Student: The target is a KilA-N DNA-binding domain-containing protein from Pseudomonadaceae.

Target sequence: MSTVDPITFAGTETLSLRQLDELNGLPKGTNFRWFKVCEADLVERVDYFLLPADEHQELIDRLKADGRIYPSTRHLLLLTRRGYQQLRQRSLS

Starting nanobody sequence: QVQLVESGGGLVQVGGSLRLSCVVSGSIPDNYLIGWYRQAPGKRREMVADINSRGSTNYAGSVKGRFTISRDNAKKTSYLQMNNVKPEDTGVYYCRLFSLDDYWGQGTQVTVSS

Computed backbone of the complex, before any changes:
């Protein structure tokens, strides 16, 4: 299991889509595609946070500079532990 | 196609109450976070309150204790109950649906008169 540097948001540890792709040895965009497929079954603030650029540009810029999110990120999607467990389960089924 | 329509705005006296509604139409899952924003003339749009599909809420400090956000998922509607309104509450109120496509309503005017 690779060491990951979680992103803390709203007092919760989260992982970006990039971190999830890399942690699982998956191609870029894999977890984004899975998120789109199962988004309707996920709950914001429980499974993920969607952070719009117009309110979070400073955080987004910092995370891009740190390489923790993809440079093309427009709106930041952060998955909680519960959220990425859901993505992983649905990807295996 | 997703569309958000606000209603319930109008003139209200200082200290009074007003209830805004936002109806979400179109084919969209009910898991979305919905928020209310407002914009006074010459000011930037600011967050007022938001609520997730399970009823978890956040409020701007300036409205906490006076405004209450709620939602009725069966009606695809969010409500903003504005109590004890103040002159600084004057502005155009917008609802926002938090999705990857990021939808906004057209806005409804609230004017607080002395």
């Amino acid at each position: 299991m690779s060491t990951v540097d979680p992103i803390t948001f709203a007092g919760t540890e989260t992982l970006s889509l990039r971190q999830l792709d890399e942690l699982n040895g998956l191609p870029k965009g894999t977890n984004f595609r899975w998120f789109k497929v199962c988004e309707a079954d996920l709950v914001e603030r429980v499974d993920y946070f969607l952070l719009p650029a117009d309110e979070h540009q400073e955080l987004i810029d910092r995370l891009k500079a740190d390489g923790r999110i993809y440079p093309s990120t427009r709106h930041l999607l952060l998955l909680t532990r519960r959220g990425y467990q859901q993505l992983r389960q649905r990807s295996l089924s | 196609q997703v569309q958000l329509v606000e209603s319930g705005g109008g003139l209200v006296q200082v200290g009074g109450s007003l209830r805004l509604s936002c109806v979400v139409s179109g084919s969209i899952p009910d898991n979305y976070l919905i928020g209310w924003y407002r914009q006074a003339p010459g000011k930037r749009r600011e967050m007022v309150a938001d609520i997730n599909s399970r009823g978890s809420t956040n409020y701007a400090g300036s409205v906490k204790g006076r405004f209450t956000i709620s939602r009725d998922n069966a009606k695809k509607t969010s409500y903003l109950q504005m109590n004890n309104v103040k002159p600084e509450d004057t502005g155009v109120y917008y609802c926002r649906l938090f999705s990857l496509d990021d939808y906004w309503g057209q806005g409804t005017q609230v004017t607080v008169s002395s």

Tutor: Every structure and outcome here is a model's prediction, plausible but unverified by experiment.

Student: Numbering sequentially along each chain, the binder's Arg54 rests on target Val43 near Arg82, its Asn58 grazes Arg45, and its Arg96 lies against Pro52 with salt bridges to Asp54 and Glu55. What does R54S/N58V/R96L do to the strength of the complex?

Tutor: It is predicted to weaken it greatly, leaving no reliable pose. Leucine cannot pair with those two acids, a plausible cost, though the mutations aren't separated.

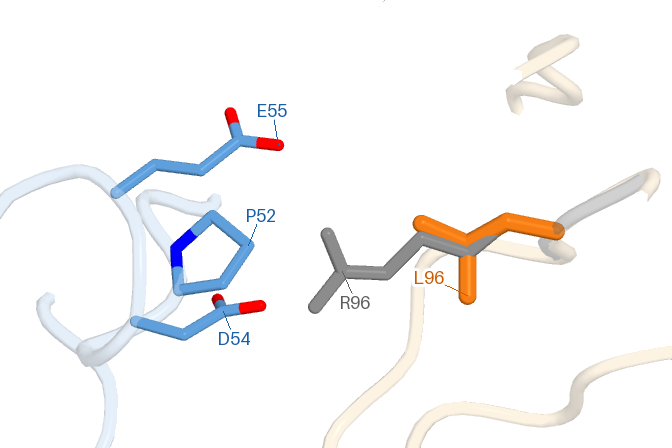
R96L overlaid on the parent's pose near target Pro52, Asp54 and Glu55, with the old side chain gray, the new orange and target residues blue. Throughout, dashed lines are the polar contacts of just the one model drawn; the text follows the consensus of the predictions, so the two can differ.

Student: Binder Pro29 touches target Ala40, Asn58 skims Arg45, and Leu100 sits against Phe32, Phe35 and Lys36. I claim P29G/N58D/L100I binds better than the parent sequence. Agree or disagree?

Tutor: Disagree; predicted binding is far worse, and the placement is uncertain. Glycine may loosen CDR1, or isoleucine's branch near the backbone may fit the aromatic patch poorly.

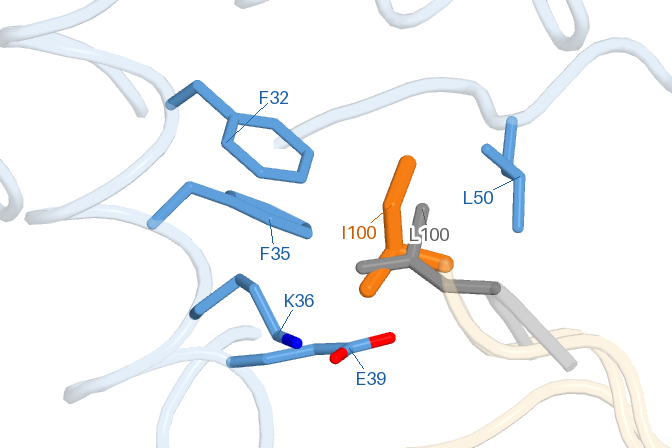
L100I beside target Phe32, Phe35 and Lys36.

Student: Consider N52K/R54F/L100Q. Binder Asn52 hydrogen-bonds to the backbone of target Glu44, Arg54 meets Val43, and Leu100 covers the aromatic patch. Does this raise, lower or preserve binding?

Tutor: It lowers predicted binding sharply, with no convincing pose. Lysine probably cannot reproduce the short amide's bond, and glutamine brings polarity to a greasy surface.

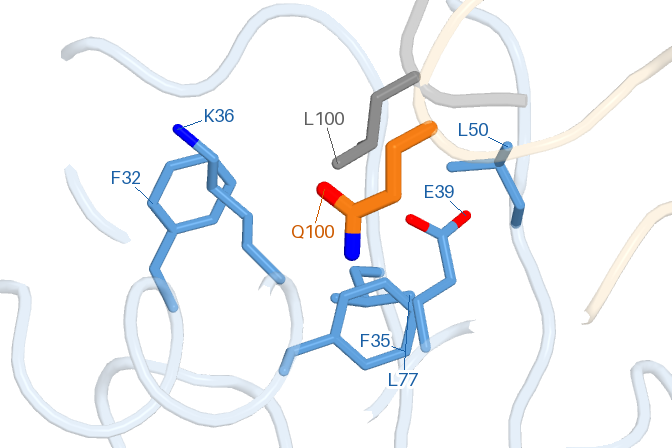
L100Q overlaid on the parent's pose near target Phe32, Phe35 and Lys36.

Student: Binder Arg54 sits near the like charge of target Arg82, and Phe98 leans on Pro52. How does R54Y/F98Y affect the complex?

Tutor: The model expects a much weaker complex and cannot place it confidently. Removing a repulsion while keeping a ring sounds harmless, so the contacts don't explain this.

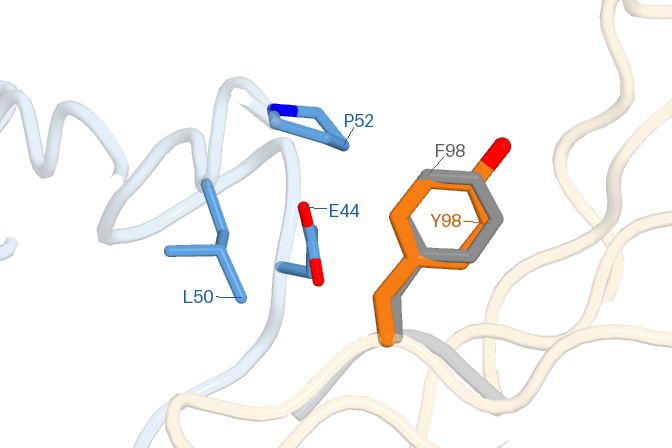
F98Y beside target Glu44, Leu50 and Pro52.

Student: Binder Pro29, Leu33 and Arg54 contact target Ala40, Glu44 and Val43, respectively. Would you agree that P29D/L33F/R54K beats the parent sequence?

Tutor: No, it is predicted to bind far worse, without a settled pose. Aspartate adds negative charge near an acidic stretch of the target, and phenylalanine may crowd Glu44.

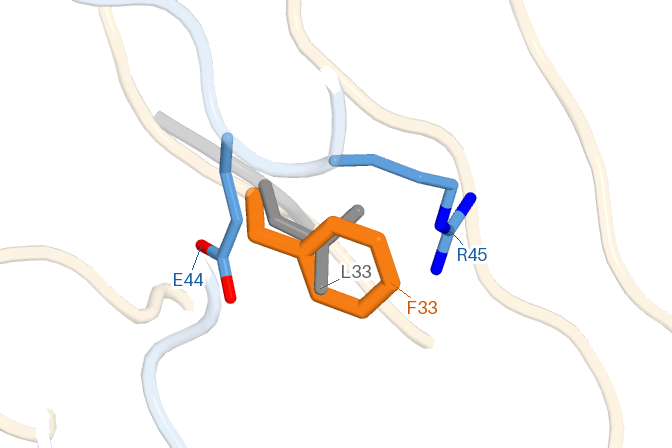
L33F overlaid on the parent's pose near target Glu44 and Arg45.

Student: Take D50S/N58Y/D102F. Binder Asp50 forms a salt bridge with target Arg45, Asn58 brushes that arginine, and Asp102 grazes His75. Does binding rise, fall or hold?

Tutor: It falls steeply in the prediction, and no dependable pose emerges. Serine cannot balance Arg45's charge, though either new ring could also interfere.

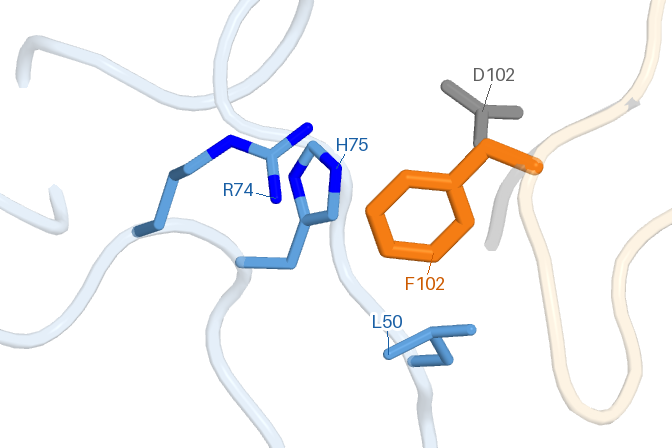
D102F overlaid on the parent's pose near target Leu50, Arg74 and His75.

Student: Binder Asn31 touches target Ala40 and hydrogen-bonds to the backbone of Glu39 and Leu42, while Arg54 rests on Val43. What does N31L/R54K do to the complex?

Tutor: It weakens the modelled complex greatly, leaving its arrangement unclear. Lysine keeps the charge, so I suspect leucine, whose side chain offers the target's backbone no hydrogen bonds.

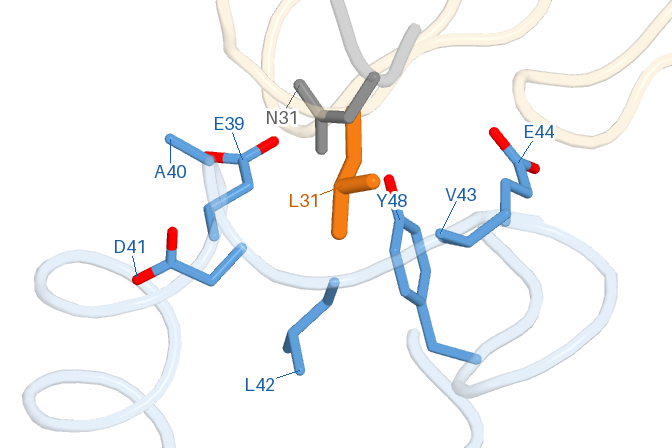
N31L overlaid on the parent's pose near target Glu39, Ala40 and Leu42.

Student: Binder Asn58 and Ser99 only skim target Arg45 and Leu50, while Arg96 pairs with Asp54 and Glu55. My claim is that N58Y/R96Q/S99N binds better. Do you agree?

Tutor: I disagree; predicted binding is much worse, with no trustworthy pose. Glutamine is polar but neutral, so lost charge pairing is again a candidate.

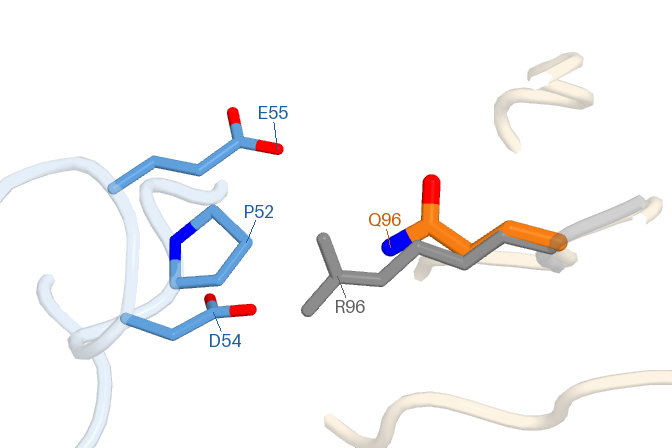
R96Q overlaid on the parent's pose near target Pro52, Asp54 and Glu55.

Student: Consider S53Y/N58E/L100G. Binder Ser53 and Asn58 lightly touch target Val43 and Arg45, and Leu100 lies on Phe32, Phe35 and Lys36. Is binding raised, lowered or preserved?

Tutor: Lowered a great deal, the model predicts, and it finds no clear pose. Glycine leaves no side chain to cover the aromatic patch, which probably contributes.

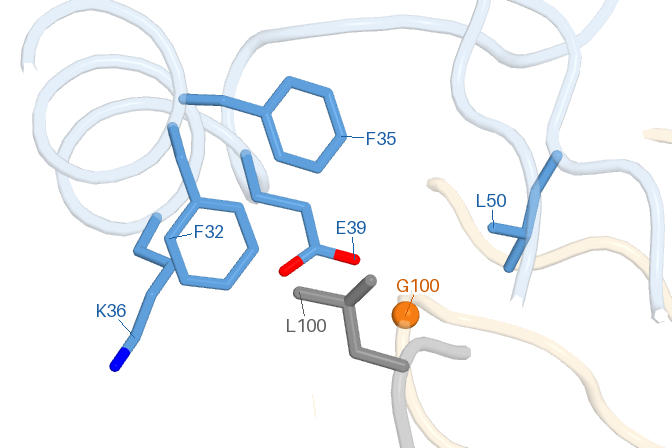
L100G overlaid on the parent's pose near target Phe32, Phe35 and Lys36.

Student: With binder Pro29 on target Ala40 and Leu100 on that same patch, what does P29S/L100Y do to the complex's strength?

Tutor: It is predicted to strengthen it, and this design becomes the parent sequence. Ser29 still touches Ala40 and adds a hydrogen bond to its backbone. Tyr100 nestles against target Phe32, Leu50, His75 and Leu77, with backbone-mediated hydrogen bonds to Glu39 and Arg74. Binder Asn31 loses its bonds to Glu39 and Leu42 but settles against Leu42 and Val43. Tyrosine's ring and hydroxyl seem suited to a hydrophobic site with polar edges, although either mutation could drive the gain.

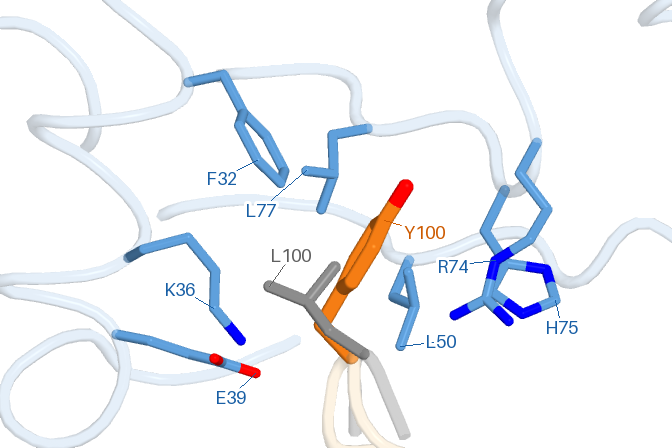
L100Y among target Phe32, Glu39, Leu50, Arg74, His75 and Leu77.

Student: Binder Asn31 now also hydrogen-bonds to the backbone of target Ala40 and Glu44, and Arg96 still pairs with Asp54 and Glu55. I say N31G/R96K outdoes this parent sequence. Agree?

Tutor: No, its predicted binding is far worse and its pose unresolved. Glycine gives up the side chain's contacts, and lysine, though positive, may span two acids less well.

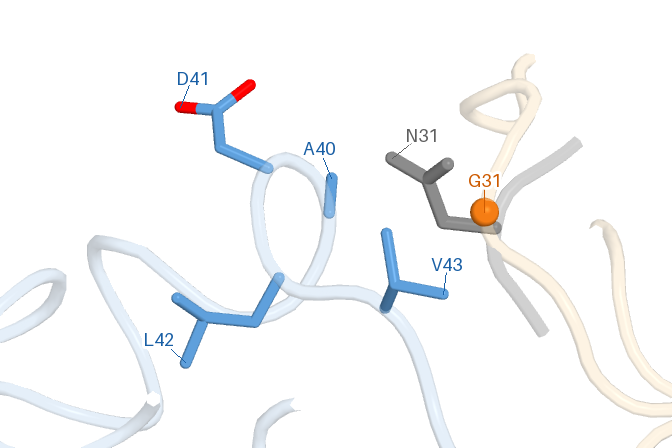
N31G overlaid on the parent's pose near target Ala40, Leu42 and Val43.

Student: Take N31V/N52S/Y100W. Binder Asn31 and Asn52 bond to the target's backbone at Ala40 and Glu44, and Tyr100 fills the site by Phe32. Does binding go up, down or neither?

Tutor: Far down in the model, with no credible pose. Both amides disappear, and tryptophan may be too broad for tyrosine's place.

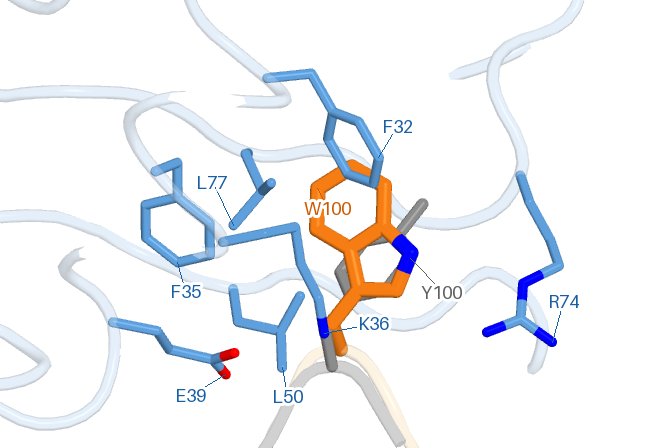
Y100W overlaid on the parent's pose near target Phe32, Leu50 and Leu77.

Student: Binder Ser56 has a backbone hydrogen bond with target Arg45, Phe98 touches Pro52, and Tyr100 reaches Leu50, His75 and Leu77. How does S56D/F98L/Y100V change the complex?

Tutor: It is expected to weaken it greatly. Asp56 keeps the bond, and Leu98 meets target Leu50 and Pro52. But Val100 touches just Phe32, Phe35 and Lys36, and binder Ser29 loses its bond to Ala40. Valine is probably too short to reach tyrosine's partners.

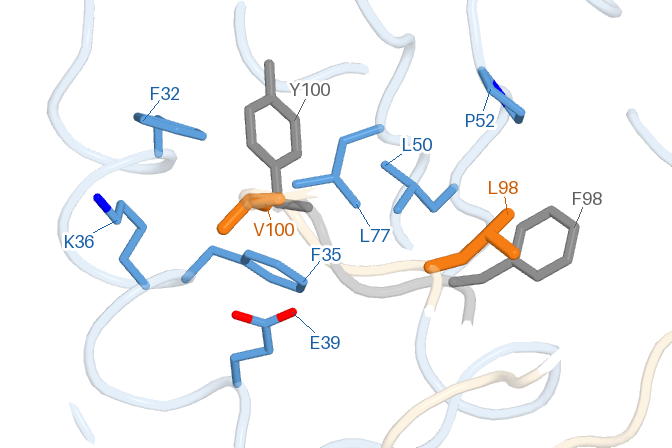
Y100V and F98L near target Phe32, Phe35, Lys36, Leu50 and Pro52.

Student: Binder Asn31 bonds to target Ala40, and Tyr32 lies over Glu39 and Ala40. Suppose I claim N31F/Y32F binds better. Agree or disagree?

Tutor: Disagree; it is predicted to be much worse, with an uncertain placement. Both mutations strip polar groups, and a ring at 31 may not fit so close to the target's backbone.

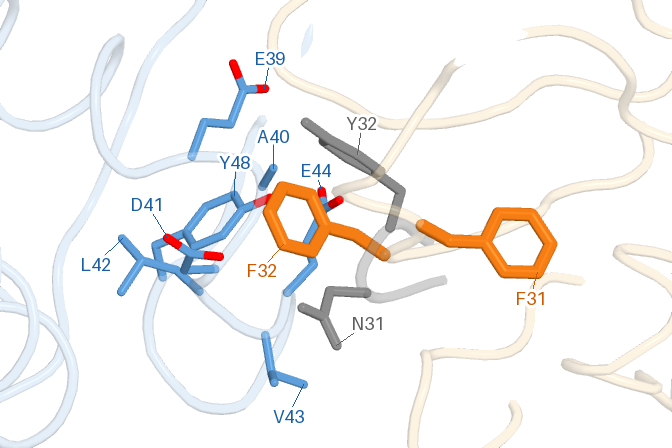
N31F and Y32F overlaid on the parent's pose near target Glu39, Ala40 and Val43.

Student: Consider N52H/N58Y. Binder Asn52 bonds to target Glu44's backbone and rests on Arg45, which Asn58 just brushes. Does this raise, lower or preserve binding?

Tutor: It lowers computed binding sharply, leaving no firm pose. Histidine may miss the amide's bonding geometry, but N58Y has also appeared only in losing designs.

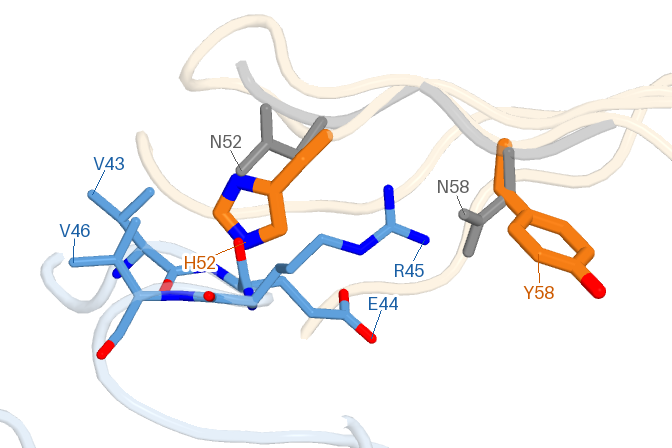
N52H and N58Y overlaid on the parent's pose near target Glu44 and Arg45.

Student: Binder Leu33 lies on target Glu44 with a backbone hydrogen bond, Arg96 pairs with Asp54 and Glu55, and Phe98 meets Pro52. What does L33N/R96K/F98N do to the complex?

Tutor: It greatly weakens the predicted complex, whose geometry is unresolved. Polar amides may suit these packing positions poorly, and lysine again replaces arginine.

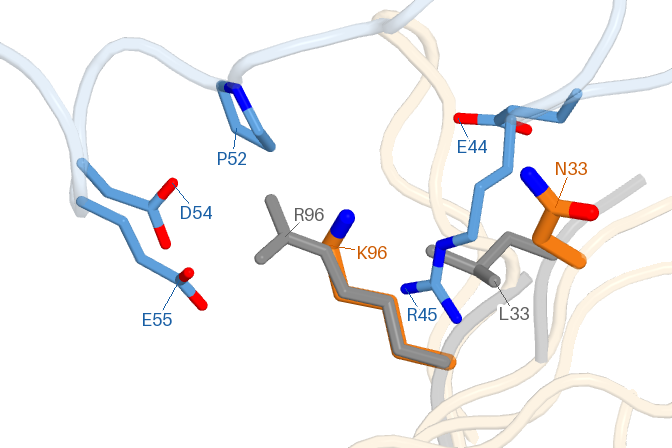
R96K and L33N overlaid on the parent's pose near target Glu44, Asp54 and Glu55.

Student: Binder Tyr32 covers target Glu39 and Ala40, Asn52 bonds to Glu44, and Phe98 touches Pro52. Would you agree that Y32T/N52D/F98D is the better binder?

Tutor: No, the model rates it far worse and offers no reliable pose. Two new acids near target Glu44 could be repelled, and threonine covers less surface than tyrosine.

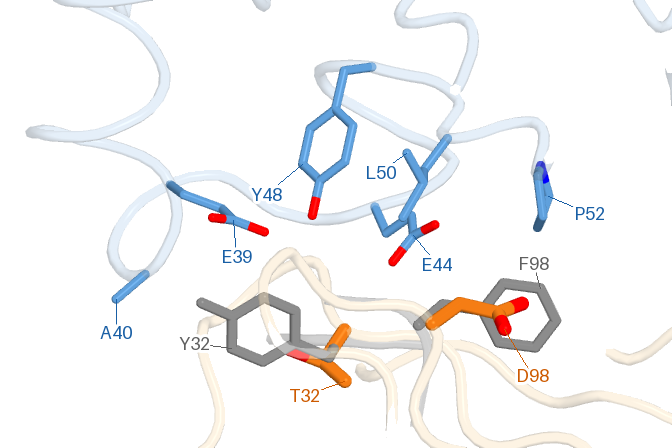
F98D and Y32T overlaid on the parent's pose near target Glu39, Glu44 and Pro52.

Student: Take S53G/R54W/F98G. Binder Ser53 grazes target Val43, Arg54 rests on it near Arg82, and Phe98 leans on Pro52. Does binding rise, fall or hold?

Tutor: It rises in the prediction, so these mutations are kept. Trp54 spreads over target Val43, Val46 and Arg82. Gly53 still grazes Val43, and Gly98 only skims Glu44, Tyr48 and Leu50. Binder Asn52 shifts its packing from Arg45 to Val43, and Leu33 loses its backbone bond. Tryptophan plausibly replaces repulsion with broad packing. Yet designs with serine, lysine, phenylalanine or tyrosine at 54 fared badly, so the larger ring or the accompanying glycines may matter.

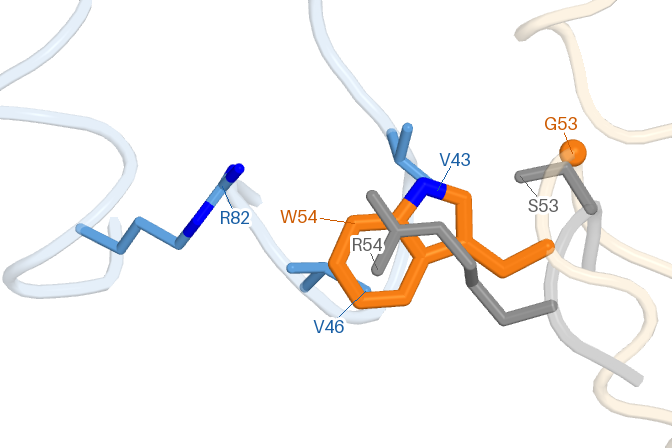
R54W and S53G beside target Val43, Val46 and Arg82.

Student: Which design is best overall?

Tutor: That one, carrying P29S/S53G/R54W/F98G/L100Y. It is predicted to bind far better than the start, with moderate confidence in its interface.

Final sequence: QVQLVESGGGLVQVGGSLRLSCVVSGSISDNYLIGWYRQAPGKRREMVADINGWGSTNYAGSVKGRFTISRDNAKKTSYLQMNNVKPEDTGVYYCRLGSYDDYWGQGTQVTVSS

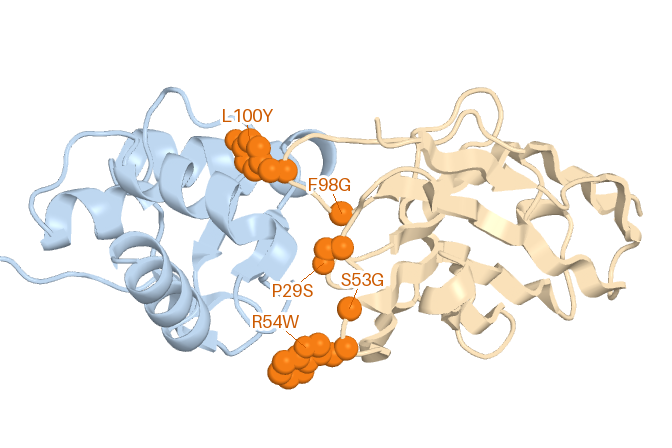
The whole final complex, with the target pale blue, the binder pale orange and side chains that differ from the start as orange spheres.

Student: So what does this target want from a binder?

Tutor: The predictions favor two aromatic anchors: binder Tyr100 against target Phe32, Leu50, His75 and Leu77, and Trp54 across Val43, Val46 and Arg82. Small polar residues, binder Ser29, Asn31, Asn52 and Ser56, hydrogen-bond along the target's backbone from Ala40 to Arg45, with Tyr32 and Leu33 packing alongside. Binder Asp50 and Asp101 pair with target Arg45 and Lys36, while Tyr37 and Asp102 hydrogen-bond to Glu55 and His75. Position 98 can do without a side chain.

They disfavor replacing the amides at 31 and 52, removing the acid at 50, or shrinking or enlarging Tyr100. Designs replacing Arg96 also lost, although its salt bridges are not among the final contacts. Every design changed several residues, so these preferences remain inferences.